Target: a YqcC family protein from Succinimonas.

Target sequence: MSSFKELETILSEMENELKNLGLWDVPEPATEAFKSESPFYLDTMSFNEWLHYVLIRRLRDVIAASGKLPGKVRIFPYAYEYYNEDRSRYMGLLRSIHRLDSFFERTAAAS

Starting minibinder: MMSKEEKREKFVKDLVEFLADILYEDGVLLIKEDGFSLEQVKEYLENYVSRFIAEMSDPEEAEMLKEEMKEALEEVMRKLREVAEQ

Folding the sequences together gives this model.
């Protein structure tokens, strides 16, 4: 399976988990929210908004353009702490985020 | 109502269980699809855990995870030995 196909499979899994949580079909943040300099844009949007409109969208744009993937993606430790109080509800989303981190770790090791 | 220490212990225990499950799944794929030996899988998983610990914000939780993951990884490797022998 090509790296882009594997990545899209992981992104689709994340999208489905967000949909199951009722967190995917939410309004896109205002343009100014995307100008944040904070990690995960925490001062201007929720984490699920960041996953959808920043992370997944940008990675899909790279796939569509056959562009260069980022060399370092490490989201899972933050996500686990973010959803800690209701972890059983977010279990599927957390597993998909781990798979994304692992994908980038394996890809970095191969280069 | 849980004390601060009891909350930390529960957080780490739940994290150990979560990591053990997903690392077992990773190990199965490494063996079956990438042809990793058990020693290669062990090194990969140990490195993953070490990097996870380095990213943790609470040093007490990090130390607890380090200790508890030693036994958890031994159990994961025991299960993966059975996968490799099938």
């Amino acid at each position: 399976m090509s790296s882009f196909k594997e990545l899209e499979t992981i992104l689709s899994e994340m999208e489905n988990e967000l949909k199951n949580l009722g967190l995917w079909d939410v309004p896109e943040p205002a343009t100014e929210a995307f100008k944040s300099e904070s990690p995960f844009y925490l001062d201007t949007m929720s984490f699920n908004e960041w996953l959808h409109y920043v992370l997944i969208r940008r990675l899909r744009d790279v796939i569509a353009a056959s562009g260069k993937l980022p060399g370092k993606v490490r989201i899972f430790p933050y996500a686990y702490e973010y959803y800690n109080e209701d972890r059983s509800r977010y279990m599927g989303l957390l597993r998909s985020i781990h798979r994304l981190d692992s994908f980038f770790e394996r890809t970095a090791a191969a280069s | 109502m849980m004390s601060k220490e009891e909350k930390r212990e529960k957080f780490v225990k739940d994290l150990v269980e979560f990591l053990a499950d997903i690392l077992y799944e990773d190990g199965v794929l490494l063996i079956k699809e990438d042809g990793f030996s058990l020693e290669q899988v062990k090194e990969y998983l140990e490195n993953y855990v070490s990097r996870f610990i380095a990213e943790m914000s609470d040093p007490e939780e990090a130390e607890m995870l380090k200790e508890e993951m030693k036994e958890a990884l031994e159990e994961v490797m025991r299960k993966l030995r059975e996968v490799a022998e099938q």

All structures and binding effects described here were computed, and none was measured.

## Variant 1: D26Q

The D26Q mutant was classed as affinity-reducing in the prediction. The mutation replaced an acid in the binder's first helix with a neutral amide. Neither this variant nor the starting design, which served as the reference, could be placed reliably on the target, so contacts offered no explanation.

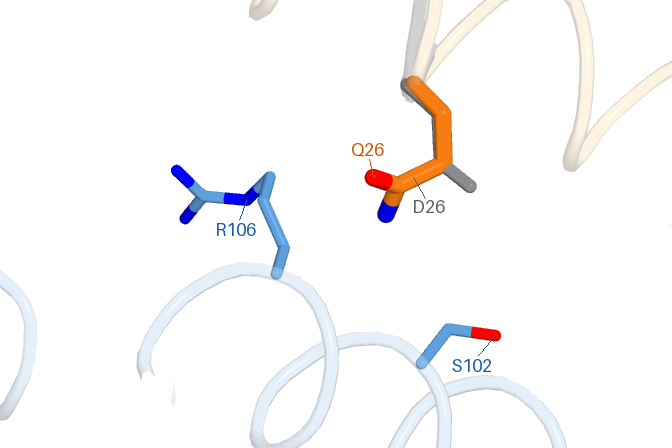
D26Q near target S102 and R106, with the old binder overlaid on the new pose; in close-ups the old side chain is gray, the new one orange and the target's residues blue. Here and below, any dashes link polar atoms that lie close in one sampled model; only those that persist from model to model count as bonds in the text.

## Variant 2: E25W and F52W

The modeled complex suggested that E25W with F52W loosened binding relative to the reference. Both the first and second helices received a bulky tryptophan. The pose remained uncertain, and neither mutation could be singled out.

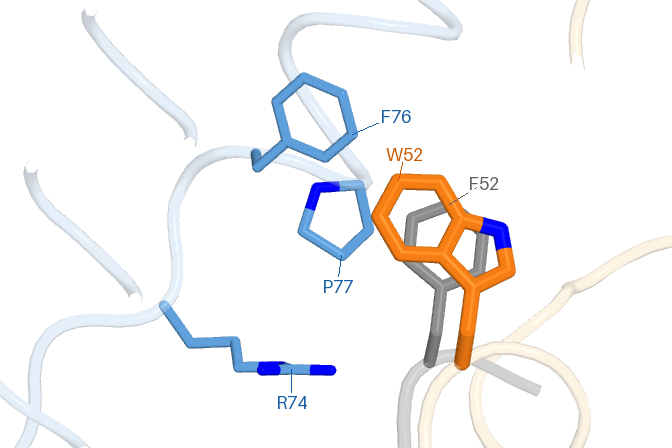
F52W beside target R74, F76 and P77.

## Variant 3: E25D and D26E

Following E25D and D26E, the binder was predicted to bind more weakly. Two neighboring acids in the first helix traded lengths while keeping their charge. Again, there was no dependable pose to interpret.

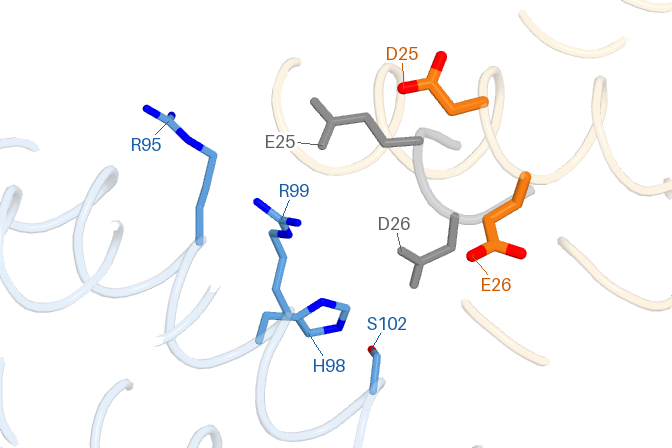
D26E and E25D with target R95, H98, R99 and S102.

## Variant 4: D21R and E55F

In predicted binding, the variant carrying D21R and E55F was impaired. One acid in the first helix became basic, and one in the second became aromatic. The binder still lacked a settled position, leaving the cause open.

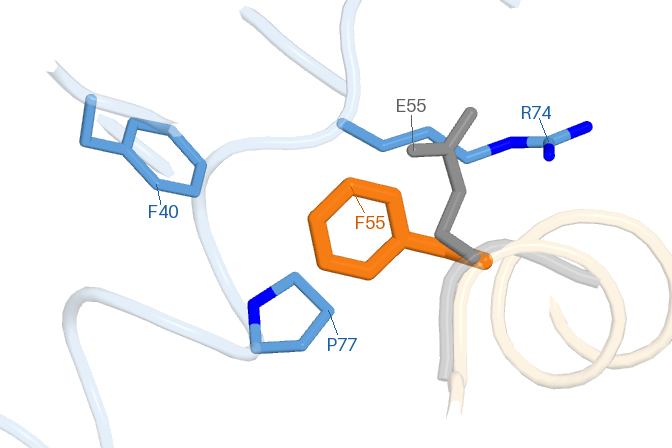
E55F near target F40, R74 and P77, with the old binder overlaid on the new pose.

## Variant 5: F18M and Y44E

The double mutant F18M with Y44E was computed to be affinity-reducing. It exchanged an aromatic ring in the first helix for a flexible chain, and one in the second for an acid. With two changes and no trustworthy pose, the loss could not be assigned to either.

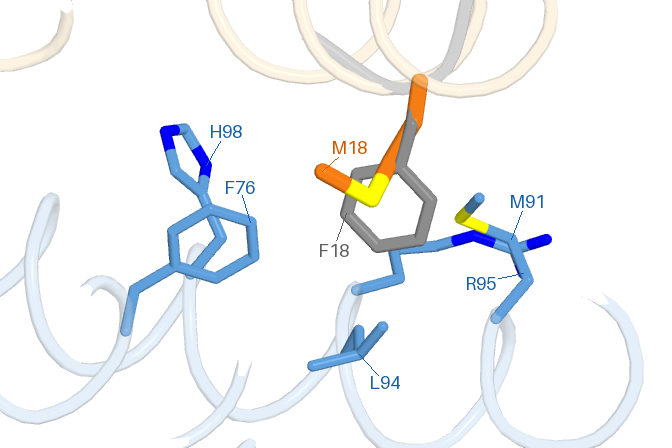
F18M among target F76, M91, L94, R95 and H98, with the old binder overlaid on the new pose.

## Variant 6: F11L

Modeling suggested that F11L left binding about the same as in the reference. Whereas the phenylalanine in the first helix could not be located reliably, the leucine grazed target Y80, N84 and R87. A smaller hydrophobe apparently had little to offer these largely polar neighbors. The starting design remained the reference.

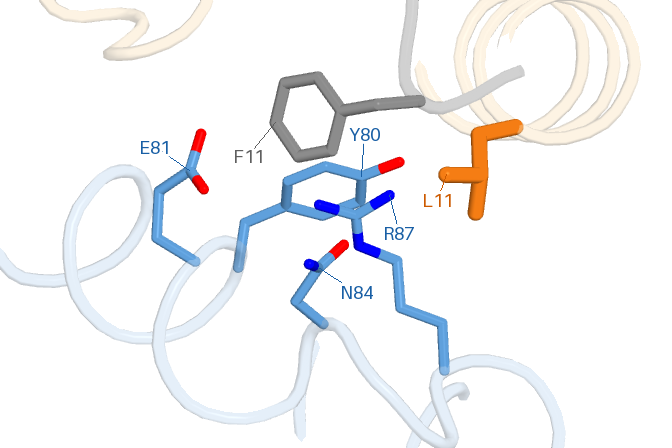
F11L beside target Y80, E81, N84 and R87.

## Variant 7: F11D

After F11D, the binder was predicted to bind far more strongly. In contrast to the unresolved reference, this variant had a defined pose, with binder D11 lying against target R87 and forming a salt bridge with it. A carboxylate complements arginine's positive charge, which neither phenylalanine nor leucine can do, and this pairing probably helped anchor the first helix. The variant became the reference.

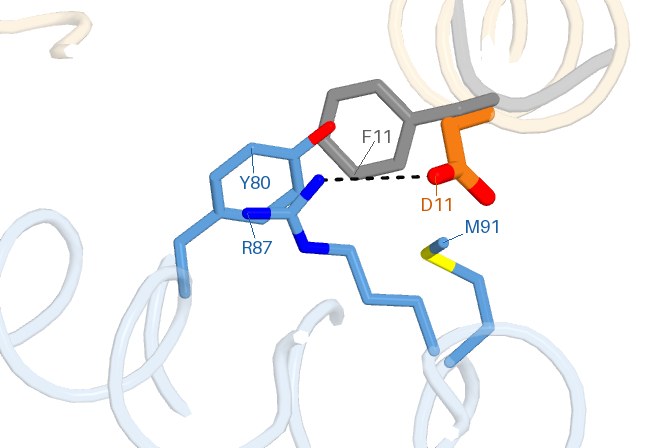
F11D with target Y80, R87 and M91, the old binder overlaid on the new pose.

## Variant 8: R51E

Binding-wise, the R51E variant was predicted to be severely impaired. Binder R51, in the second helix, had formed a salt bridge with target E105 while sitting near the like-charged R74. After the charge reversal, the pose became unreliable. Glutamate might have suited R74, but losing the bridge and facing E105 with another acid plausibly cost more.

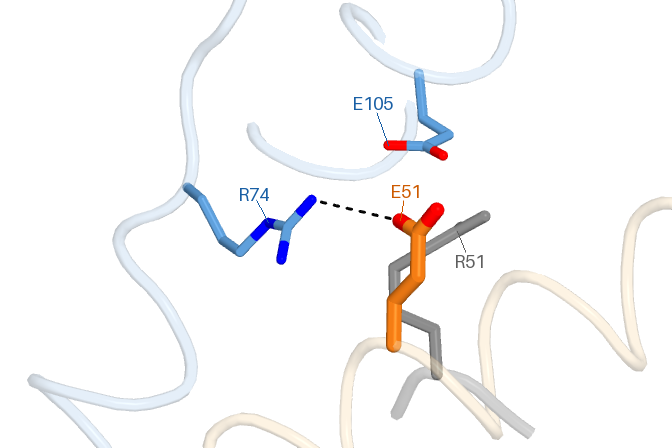
R51E with target R74 and E105.

## Variant 9: K10Y

The K10Y mutant was classed as affinity-reducing by computation. Binder K10, in the first helix, had hydrogen-bonded to target S88, whereas the tyrosine merely rested against it. Packing a ring on a small polar residue seemed a poor substitute for that bond.

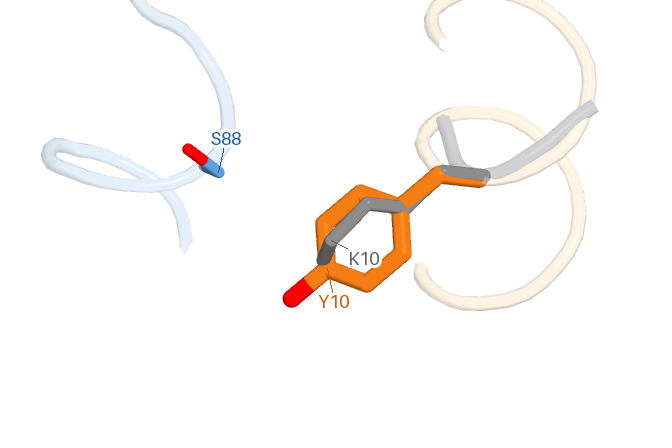
K10Y beside target S88.

## Variant 10: L15K and D21N

The model indicated that L15K with D21N greatly loosened binding versus the reference. In the first helix, L15 had nestled against target F76 and Y80, and D21 had formed a salt bridge with target R95. The variant had no reliable pose. Lysine brought charge to an aromatic patch and asparagine removed the charge needed for the bridge, so either could have contributed.

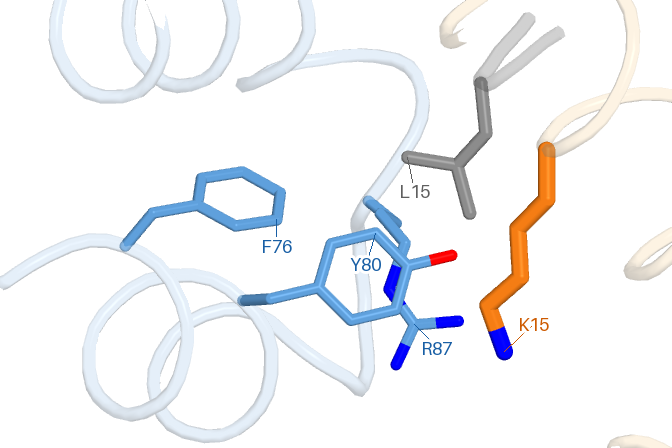
L15K with target F76, Y80 and R87.

## Variant 11: I22H and E61R

With I22H and E61R, the binder was expected to bind much more weakly. Binder I22, in the first helix, had lain against target H98 and R99. E61, in the third, had packed against and hydrogen-bonded to target Y80, and formed a salt bridge with R87. The new pose was uncertain. Repulsion between the introduced arginine and R87 was a plausible cause, although the histidine's share was unknown.

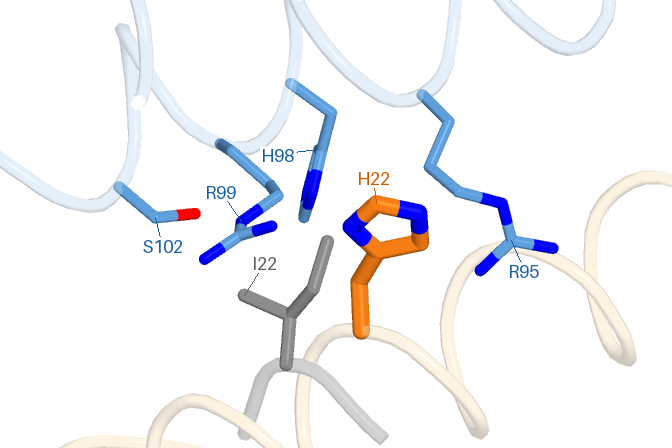
I22H with target R95, H98, R99 and S102.

## Variant 12: K10Y and R51K

Predicted binding was badly impaired in the variant combining K10Y and R51K. The lysine's hydrogen bond to target S88 and the arginine's bridge to target E105 gave way to an unresolved pose. K10Y alone had cost less, which suggested that R51K added to the damage. Lysine kept the charge, but perhaps lacked arginine's reach and hydrogen-bonding geometry.

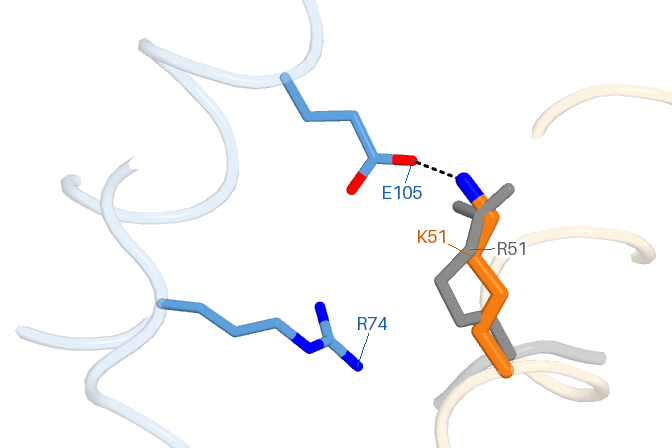
R51K with target R74 and E105.

## Variant 13: D14E

The D14E mutant was computed to be strongly affinity-reducing. Binder D14, in the first helix, had sat snugly on target M91, but the glutamate only brushed it. Binder F18 and I22 gained contacts with target L94 and R95, respectively, while binder Y48 lost its packing on S102 and F52 on H98. One extra methylene may have shifted the binder enough to loosen its second helix.

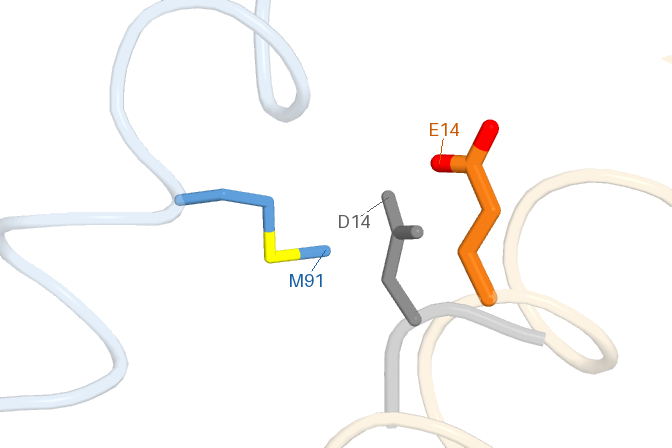
D14E beside target M91.

## Variant 14: D11S

The modeled complex suggested that D11S sharply weakened binding compared with the reference. Serine hydrogen-bonded to target R87, in place of aspartate's packing and salt bridge. Binder D14 also lost its packing on M91, and L15 on F76. A new contact from binder F18 to target L94 and relief of the charge clash between binder K7 and R87 did not compensate. Together with the phenylalanine and leucine results, this implied that position 11 needed negative charge, beyond mere polarity.

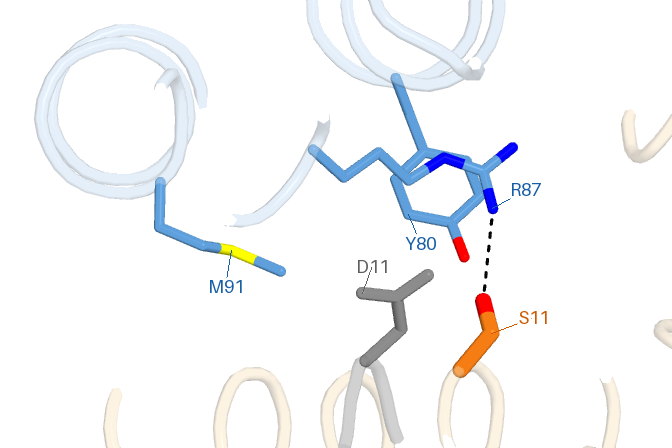
D11S with target Y80, R87 and M91.

## Variant 15: I22E and S57A

Following I22E and S57A, the binder was predicted to bind more strongly. Glutamate preserved the isoleucine's packing on target H98 and R99 and added salt bridges to R95 and R99. In a binder loop, A57 still touched target E81 but lacked serine's hydrogen bond to it, and binder E61 now lay near that same acid. The new bridges were the likelier source of the gain, though neither mutation was tested alone. Both were carried into the new reference.

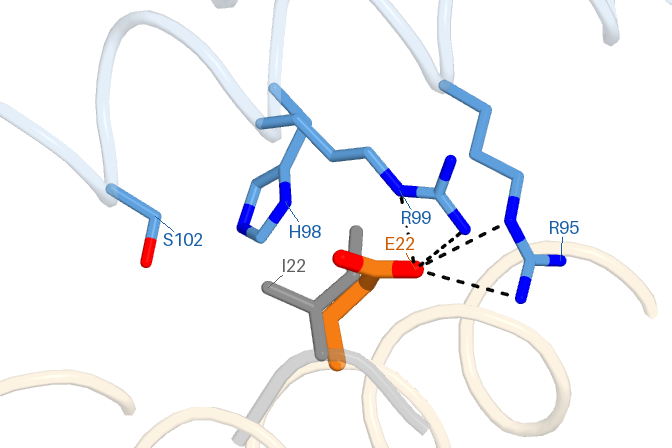
I22E with target R95, H98, R99 and S102.

## Variant 16: F18M

Binding-wise, the F18M variant was predicted to be improved. Methionine touched the same target residues as phenylalanine had: F76, M91, R95 and H98. The contacts therefore did not explain the gain, although a flexible chain may have fitted this site more comfortably. The same mutation had accompanied a loss in variant 5, but there it came with Y44E and without the later gains. F18M was kept.

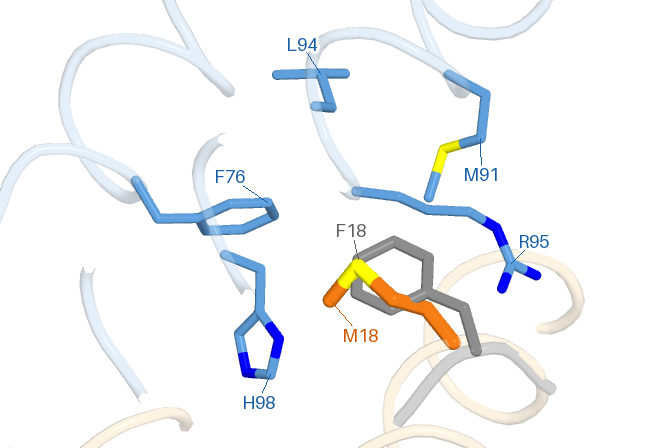
F18M among target F76, M91, L94, R95 and H98.

## The final design

The best design carried F11D, F18M, I22E and S57A. It had a confidently modeled interface and was predicted to bind far better than the start.

Final sequence: MMSKEEKREKDVKDLVEMLADELYEDGVLLIKEDGFSLEQVKEYLENYVSRFIAEMADPEEAEMLKEEMKEALEEVMRKLREVAEQ

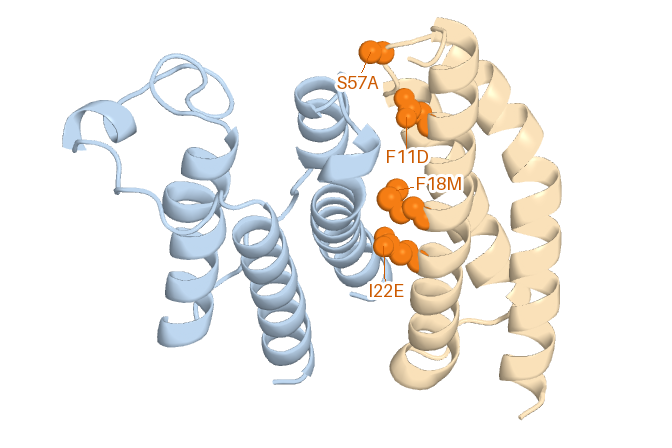
The whole final complex, with the target pale blue, the binder pale orange and the side chains that differ from the start as orange spheres.

## What the predictions favored

The predictions favored acids facing the target's arginines. The clearest case was binder D11 against R87, which binder E61 also engaged. In the final model, binder E17 and D21 paired with target R95, D26 with R106, and E55 with R74. Binder E22 packed on R99 and hydrogen-bonded to H98, though its earlier salt bridges were no longer seen.

Hydrophobic and aromatic side chains filled the center. Binder L15 and F52 lay on target F76, M18 reached from F76 to H98, and Y48 and Y44 followed the target helix from H98 to A109. Of these, only position 18 was varied alone, and methionine was preferred to phenylalanine.

The models also favored a short aspartate at binder position 14 against M91, lysine at 10 for S88, and arginine at 51 for E105. They disfavored an uncharged residue at 11, a longer acid at 14, tyrosine at 10, and glutamate or probably even lysine at 51. Positive charge at 15 or 61 also looked risky, although that evidence came only from paired mutations.